# Designing a minibinder for a winged helix-turn-helix domain

The target is a winged helix-turn-helix DNA-binding domain protein from unclassified Zobellviridae, possibly just one domain of it.

Target sequence: MRVDKADKEWRAFHVWTSHMKKGSKTYSILWDLFCSRGRPVSLALLAHVHCTTKGSVSRLITQMARREQIVVRRSGGDKMRAYTLIEMGGMTWR

Starting binder: QEEELSEEELKEHYRQLLQNQVNFIFDLFISRGGSPDKTPEEVLSQLRAIAERYLENFKNAGKYHDGLRDELFSAIQ

Modelled complex:
Amino acid sequence: MRVDKADKEWRAFHVWTSHMKKGSKTYSILWDLFCSRGRPVSLALLAHVHCTTKGSVSRLITQMARREQIVVRRSGGDKMRAYTLIEMGGMTWR
Amino acid sequence: QEEELSEEELKEHYRQLLQNQVNFIFDLFISRGGSPDKTPEEVLSQLRAIAERYLENFKNAGKYHDGLRDELFSAIQ
Repeated sequence: MRVDKADKEWRAFHVWTSHMKKGSKTYSILWDLFCSRGRPVSLALLAHVHCTTKGSVSRLITQMARREQIVVRRSGGDKMRAYTLIEMGGMTWR
Repeated sequence: QEEELSEEELKEHYRQLLQNQVNFIFDLFISRGGSPDKTPEEVLSQLRAIAERYLENFKNAGKYHDGLRDELFSAIQ
């Protein structure tokens, strides 16, 4: 099931991100969300991994979602705040 | 005062994130016929760069272990 969709998901990701710099923080955060395949990713972890603040990550995800026309869900309370990639390039994760 | 994850919680989230990436890389290779040679060169290069970045981050945070490296690079091949 998950193996079946991996190639389609990668192709959608590749097309949708083709204009991004591969070393950019935006690309790296989107990759983290994409690889989690519909599972929530902790805001605190993203801030830690990308050497920045939770506020910066939150703003960057919001701006990226609007600019790139992808759907991201914000969940959890303050400590456990997380983001889930829901929809991108015709692919959906639930 | 900001609520933050404990160090132990953060380590758990790190492990899960890396495992998610390894699992996706593995599924992608299998979906393309189970050979690294069939994975586009760009994808392989990108995956190796990400894997090496995570290993460096784990080393700097003191969270590195030998099994993690072997698991990650085996999945890429």

All structures and binding outcomes here are computed predictions, and none has been measured in an experiment.

## Helix 1 and the neighbouring helix 2

Step 1 tries S31N, and predicted binding is far weaker than in the template, the best design so far. The binder's Ser31, in helix 1, rests against the target's Val3. With asparagine there, the complex has no reliable arrangement, perhaps because the larger amide crowds a close approach.

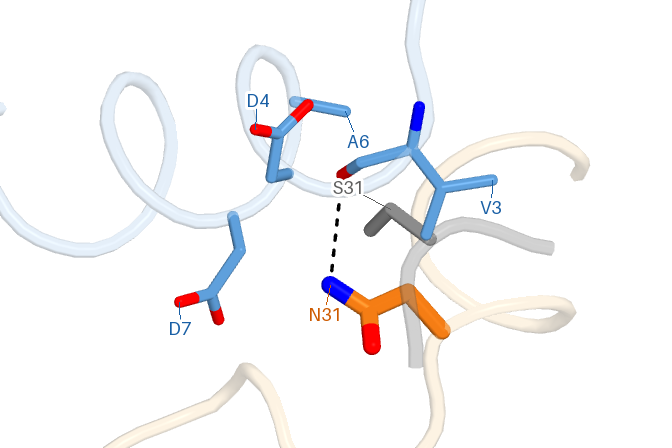
S31N beside the target's Val3, Asp4, Ala6 and Asp7, with the old side chain gray, the new one orange and target residues blue. Each close-up shows one of several predicted models, with close polar atoms joined by dashes; the description keeps to bonds found in a majority of the models.

Step 2 is Q46W, which honestly looks like a step backward in the prediction. The binder's Gln46, in helix 2, only grazes the target's Trp10, Lys22 and Tyr27. Tryptophan could in principle fill that gap, but the docking becomes uncertain, so the rigid ring may not fit.

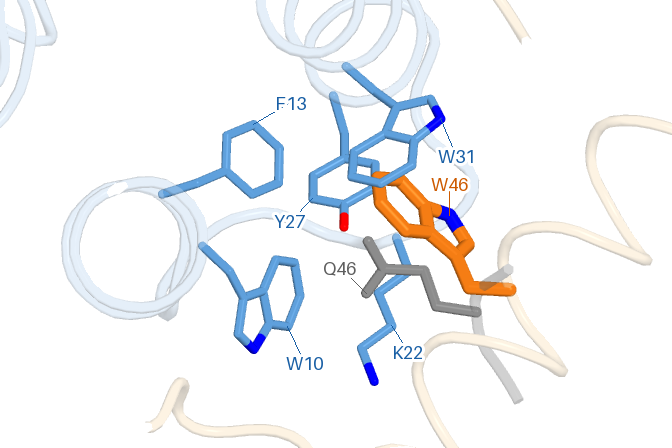
Q46W overlaid on the earlier pose, near the target's Trp10, Lys22 and Tyr27.

With L28D in step 3, there is reason to expect much weaker binding. The binder's Leu28 lies in helix 1 against the target's Ala6, Asp7 and Trp10. Aspartate removes that greasy contact and brings a negative charge near Asp7, either of which could explain why no convincing complex emerges.

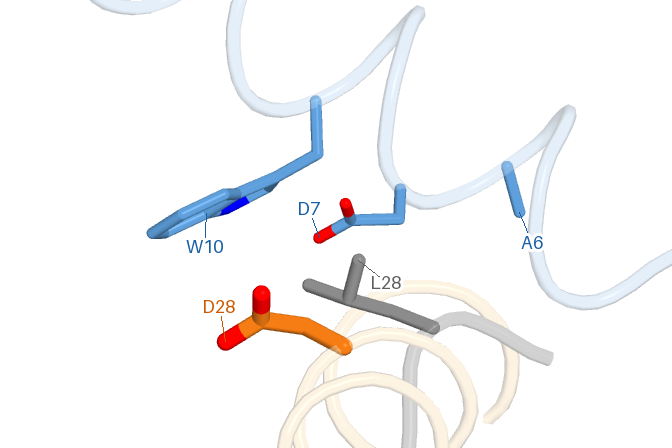
L28D with the target's Ala6, Asp7 and Trp10.

In the D27V variant of step 4, the modelled grip on the target is weaker. The binder's Asp27 touches the target's Val3 and forms a salt bridge with its Arg37. Valine cannot pair with that positive charge, a plausible reason the binder's placement becomes doubtful.

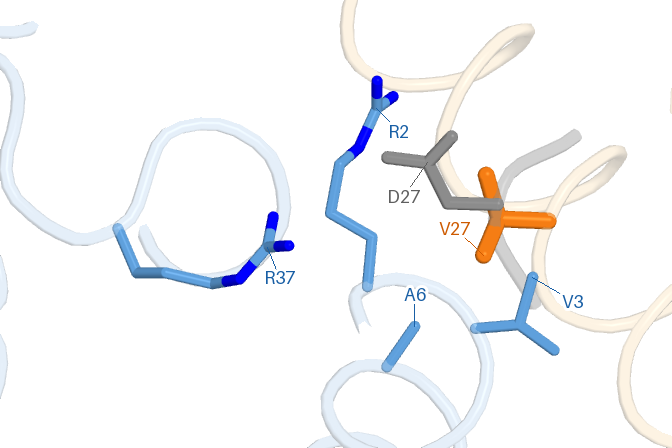
D27V near the target's Val3 and Arg37.

## Along the binding face of helix 1

Step 5, Y14K, looks like a wash for predicted binding. The binder's Tyr14 leans on the target's Leu45 and Val49, whereas lysine just brushes Leu45 and the binder shifts. The ring's contacts seem dispensable here, though the shift may compensate for their loss. The template keeps tyrosine.

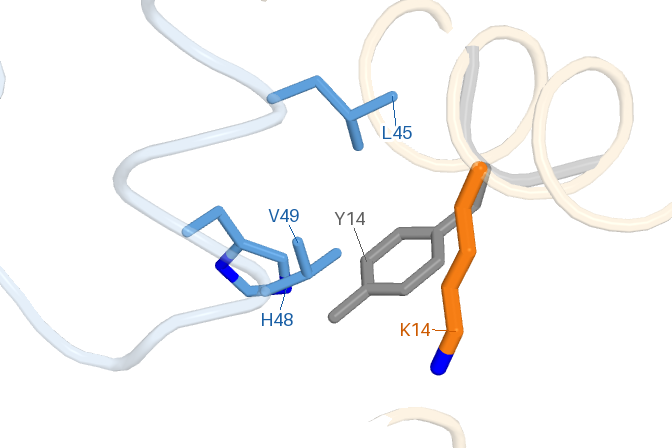
Y14K beside the target's Leu45, His48 and Val49.

Expect far weaker binding from L17N in step 6. The binder's Leu17 sits against the target's Asp32 and Leu45, and the asparagine variant has no dependable docking. A shorter, polar side chain probably makes a poor partner for the target's leucine.

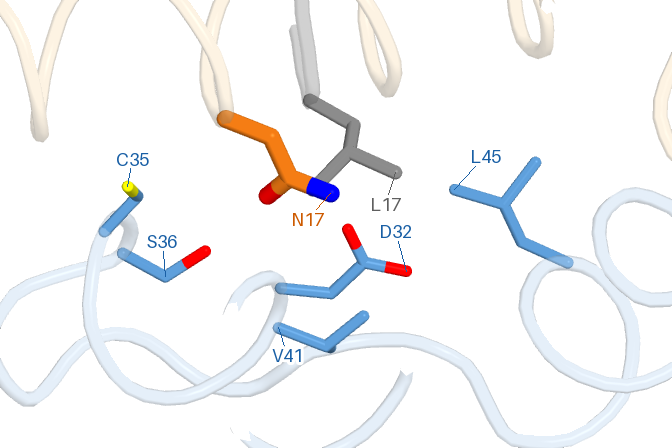
L17N overlaid on the earlier pose, near the target's Asp32, Cys35 and Leu45.

Step 7 brings L28G, and the computed hold on the target is much weaker. Glycine leaves no side chain to cover the target's Ala6, Asp7 and Trp10, and the complex is unresolved. Since no charge is added, losing leucine may be damaging in itself, although glycine also tends to loosen helices.

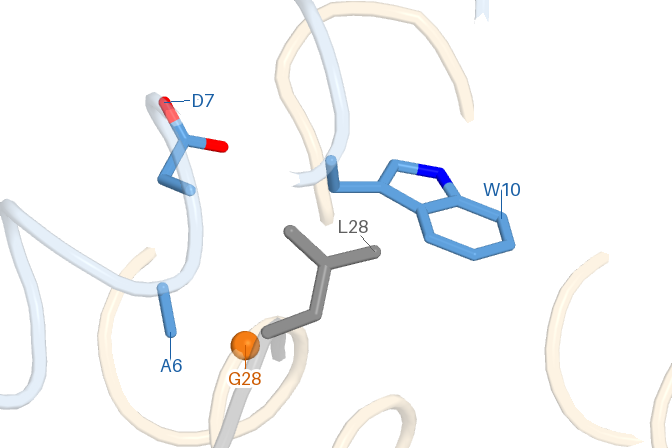
L28G facing the target's Ala6, Asp7 and Trp10.

The L28Y mutant in step 8 looks like a predicted setback, though milder than aspartate or glycine. Tyrosine offers the target's Trp10 plenty of nonpolar surface, yet the binder finds no clear position. The long, flat ring may be too much for the space leucine occupies.

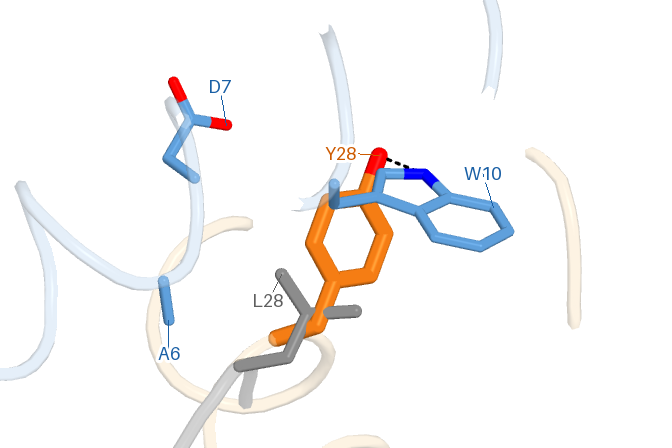
L28Y against the target's Ala6, Asp7 and Trp10.

For S31G in step 9, the expectation is much weaker binding. The binder loses the side chain that meets the target's Val3, and its placement becomes unreliable. With both a larger and a smaller residue faring badly, serine's size, its hydroxyl or both seem to matter.

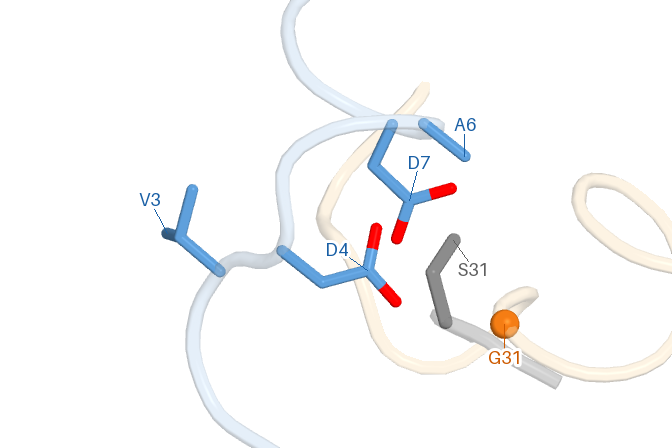
S31G near the target's Val3 and Asp7.

In step 10, L28I is modelled as binding more weakly than the template. Isoleucine matches leucine in size and greasiness but branches closer to the backbone, and it yields no trustworthy complex. The target's patch of Ala6, Asp7 and Trp10 apparently cares about shape too.

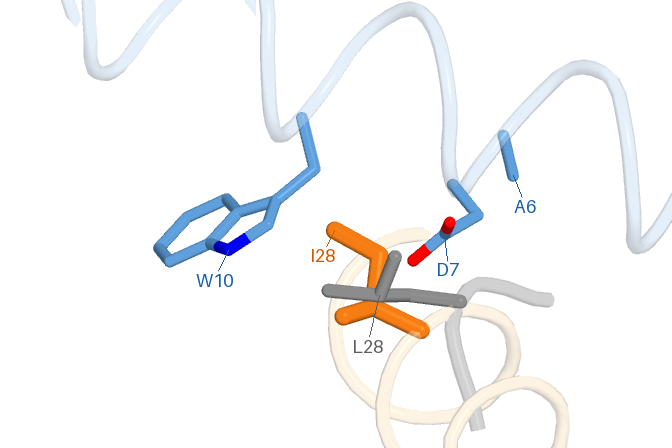
L28I alongside the target's Ala6, Asp7 and Trp10.

## The edges of the interface

Step 11, R53I, honestly looks like a draw in the prediction. The binder's Arg53, in helix 2, hydrogen-bonds to the target's Ser28, while isoleucine makes no lasting contact. That bond seems to add little, as is common where water can compete. Arg53 stays.

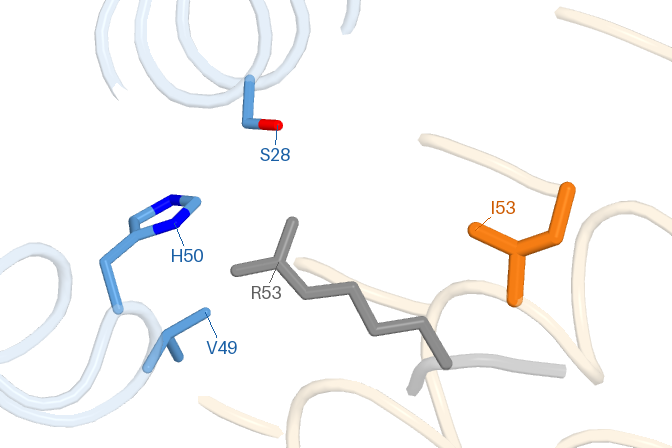
R53I near the target's Ser28, Val49 and His50.

There is reason to expect that L5E, in step 12, leaves binding about where it is. The binder's Leu5, in the N-terminal loop, touches only the target's Ala44, and glutamate lets go of it. One small contact at the rim appears expendable in this pose. The substitution is not kept.

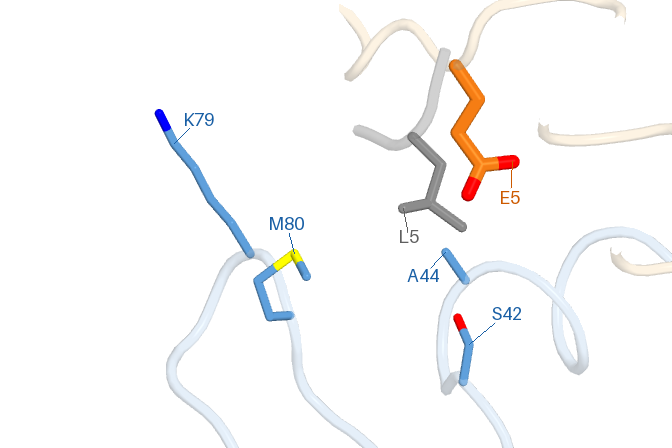
L5E near the target's Ser42, Ala44 and Lys79.

## The middle of helix 1

In the L28Q variant of step 13, predicted binding is far weaker. Glutamine is uncharged and roughly leucine's size, but it offers a polar amide to the target's Ala6, Asp7 and Trp10, and the docking is again uncertain. Taken together, the substitutions here suggest that hydrophobic bulk limits the damage, while only leucine fits well.

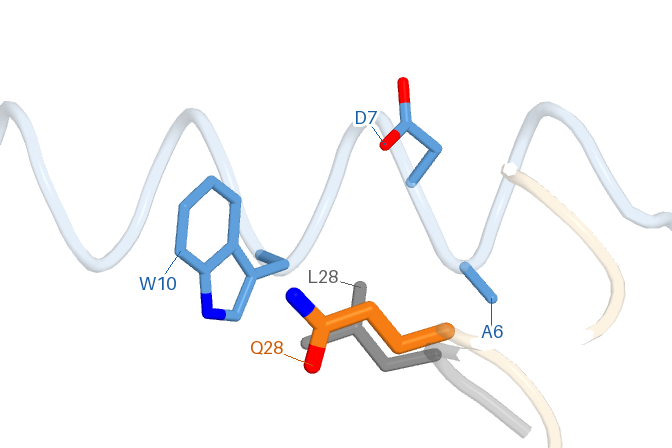
L28Q next to the target's Ala6, Asp7 and Trp10.

Step 14 is Q21L, which looks like a loss in modelled binding. The binder's Gln21 hydrogen-bonds to the target's Asp32 and touches its Cys35. Leucine cannot make that bond, and with no credible complex to inspect, it is unclear whether the missing bond or the new shape is responsible.

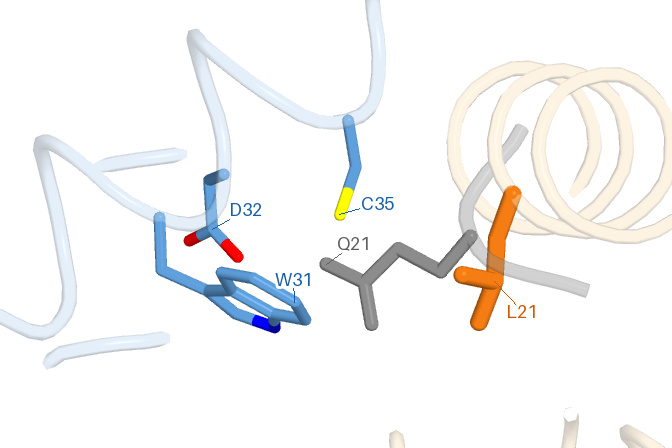
Q21L with the target's Trp31, Asp32 and Cys35.

Much weaker binding is the forecast for F24M in step 15. The binder's Phe24 nestles among the target's Ala6, Trp10, Trp31, Phe34, Cys35 and Arg37. Methionine is also hydrophobic, but the binder no longer settles anywhere convincingly. This aromatic-lined pocket probably needs a broad, rigid ring.

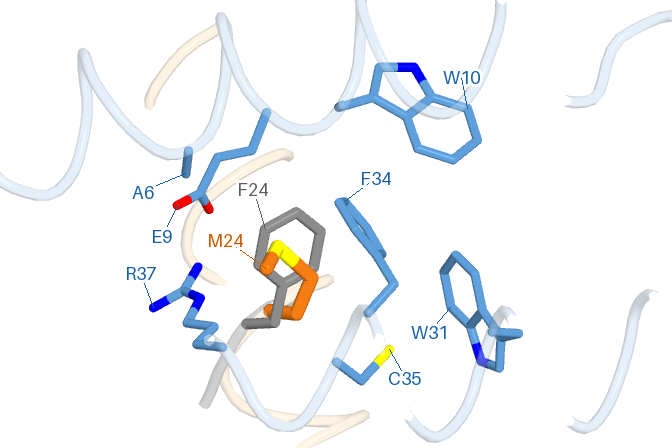
F24M among the target's Ala6, Trp10, Trp31, Phe34, Cys35 and Arg37.

With Q21I in step 16, the computed hold on the target is stronger, and this design becomes the template. Isoleucine gives up glutamine's contacts with the target's Asp32 and Cys35 and makes no steady ones of its own, but the binder shifts. Its Leu5 reaches the target's His48, and its Tyr54 meets Trp10 and Trp31.

In exchange, the binder's Tyr14 leaves the target's Val49, while its Leu17 loses contact with Asp32 and its Tyr54 loses a hydrogen bond to that same residue. The gain plausibly comes from this reseating. Leucine at 21 also lacks the amide and fares worse, so side-chain shape seems to matter more than greasiness alone.

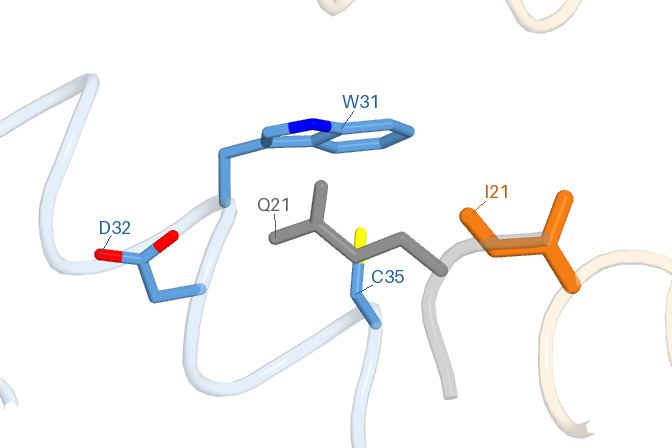
Q21I beside the target's Trp31, Asp32 and Cys35.

## The binder's loops

Step 17 tries L5E on the new template, where it looks like a step backward in the prediction. The binder's Leu5 now lies against the target's Ala44, Leu45 and His48, and glutamate holds none of them. Elsewhere, the binder's Ile21 gains contact with the target's Cys35, and its Asn57 loses a hydrogen bond to the target's His14. A substitution that was neutral earlier probably hurts now because leucine has more to do.

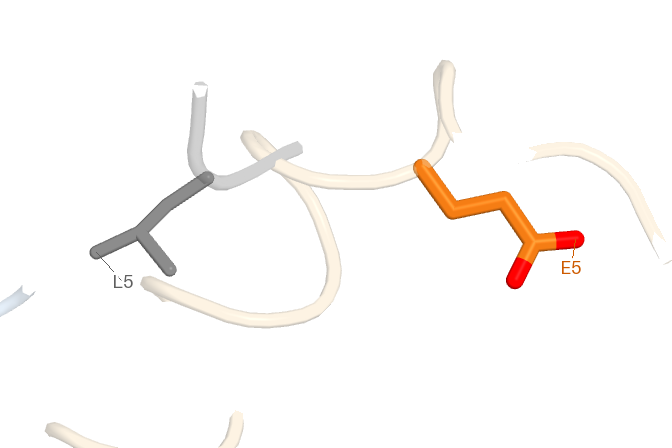
L5E, with the old binder overlaid on the new pose and no target residue close enough to draw.

There is reason to expect stronger binding from L5V in step 18, and it is carried forward. Valine touches the same target residues as leucine: Ala44, Leu45 and His48. It preserves the nonpolar contact that glutamate loses, but the contacts do not explain its advantage over leucine.

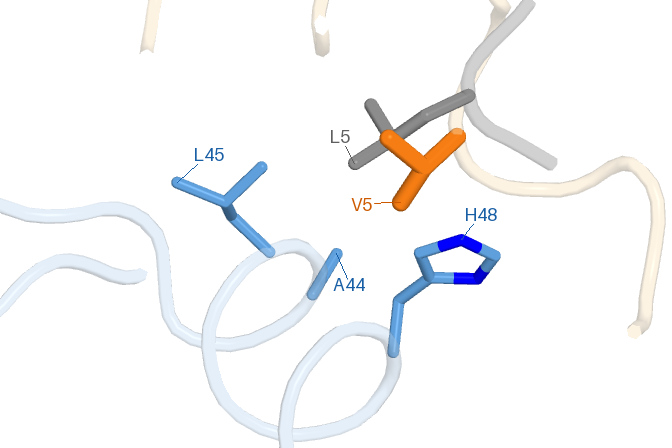
L5V against the target's Ala44, Leu45 and His48.

In the A61P variant of step 19, predicted binding is far stronger, and the substitution is kept. The binder's Ala61, in the loop between helices 2 and 3, touches the target's Tyr27, Ser28 and Trp31, with a backbone hydrogen bond to Ser28. Proline instead lies against the target's His48 and Val49, and the binder moves again.

The binder's Leu10 gains the target's Ala44 and Leu45, and its His13 gains Ser42. Meanwhile, its Val5 leaves the target's Leu45 and His48, and its Leu17 leaves Cys35. Proline restricts the backbone, so it may steer the loop into a better arrangement while offering a nonpolar ring to Val49.

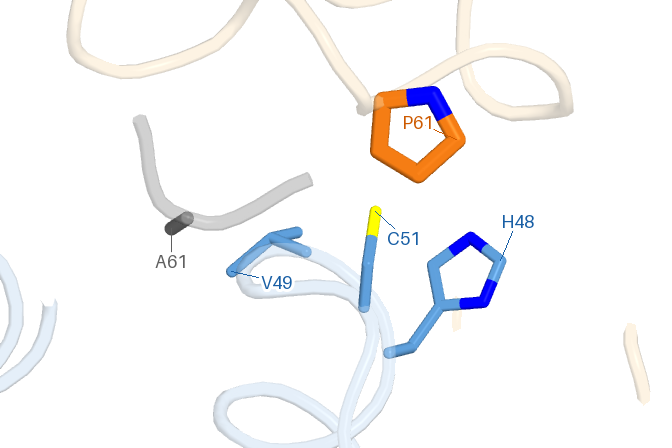
A61P, with the old binder overlaid on the new pose, near the target's His48, Val49 and Cys51.

## The assembled interface

The best design overall combines Q21I, L5V and A61P. It is predicted to bind far better than the starting design, with a confidently modelled interface.

Final binder: QEEEVSEEELKEHYRQLLQNIVNFIFDLFISRGGSPDKTPEEVLSQLRAIAERYLENFKNPGKYHDGLRDELFSAIQ

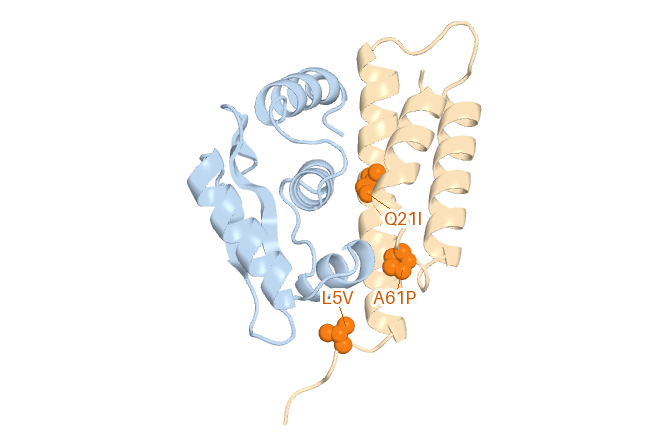
The whole final complex, with the target pale blue, the binder pale orange and side chains that differ from the start as orange spheres.

## What this target wants

The predictions favor a hydrophobic core on the binder's helix 1. Keep an aromatic Phe24 in the target's pocket around Trp10 and Phe34, Leu28 against its Trp10, and Leu17 against its Leu45. At binder position 21 they favor isoleucine, which ends up touching the target's Trp31 and Cys35, over leucine or glutamine.

Beside that core, they favor the binder's small Ser31, which finally both touches the target's Val3 and hydrogen-bonds to its Asp7 backbone. Aspartate is preferred to valine at binder position 27, although the salt bridge is absent from the final model. Two untested binder residues add polar links: Asn20 to the target's Ser36 and Arg39, and Arg32 to its Asp7.

In the loops, the predictions favor a rigid Pro61 against the target's His48 and Val49. Valine helps at binder position 5, though it is not among the final contacts. Helix 3 also takes part, with the binder's Tyr64 hydrogen-bonding to the target's Asp32, His65 and Arg69 to its Ser28, and Phe73 resting on its Trp10. None of these helix 3 positions is varied.

The predictions argue against polar residues at binder positions 17 and 28, glycine at 28 or 31, asparagine at 31 and tryptophan at 46, and even conservative swaps at 24 and 28 carry a cost. Positions 14 and 53 look more forgiving in the starting pose, but as position 5 shows, that tolerance can vanish when the binder shifts.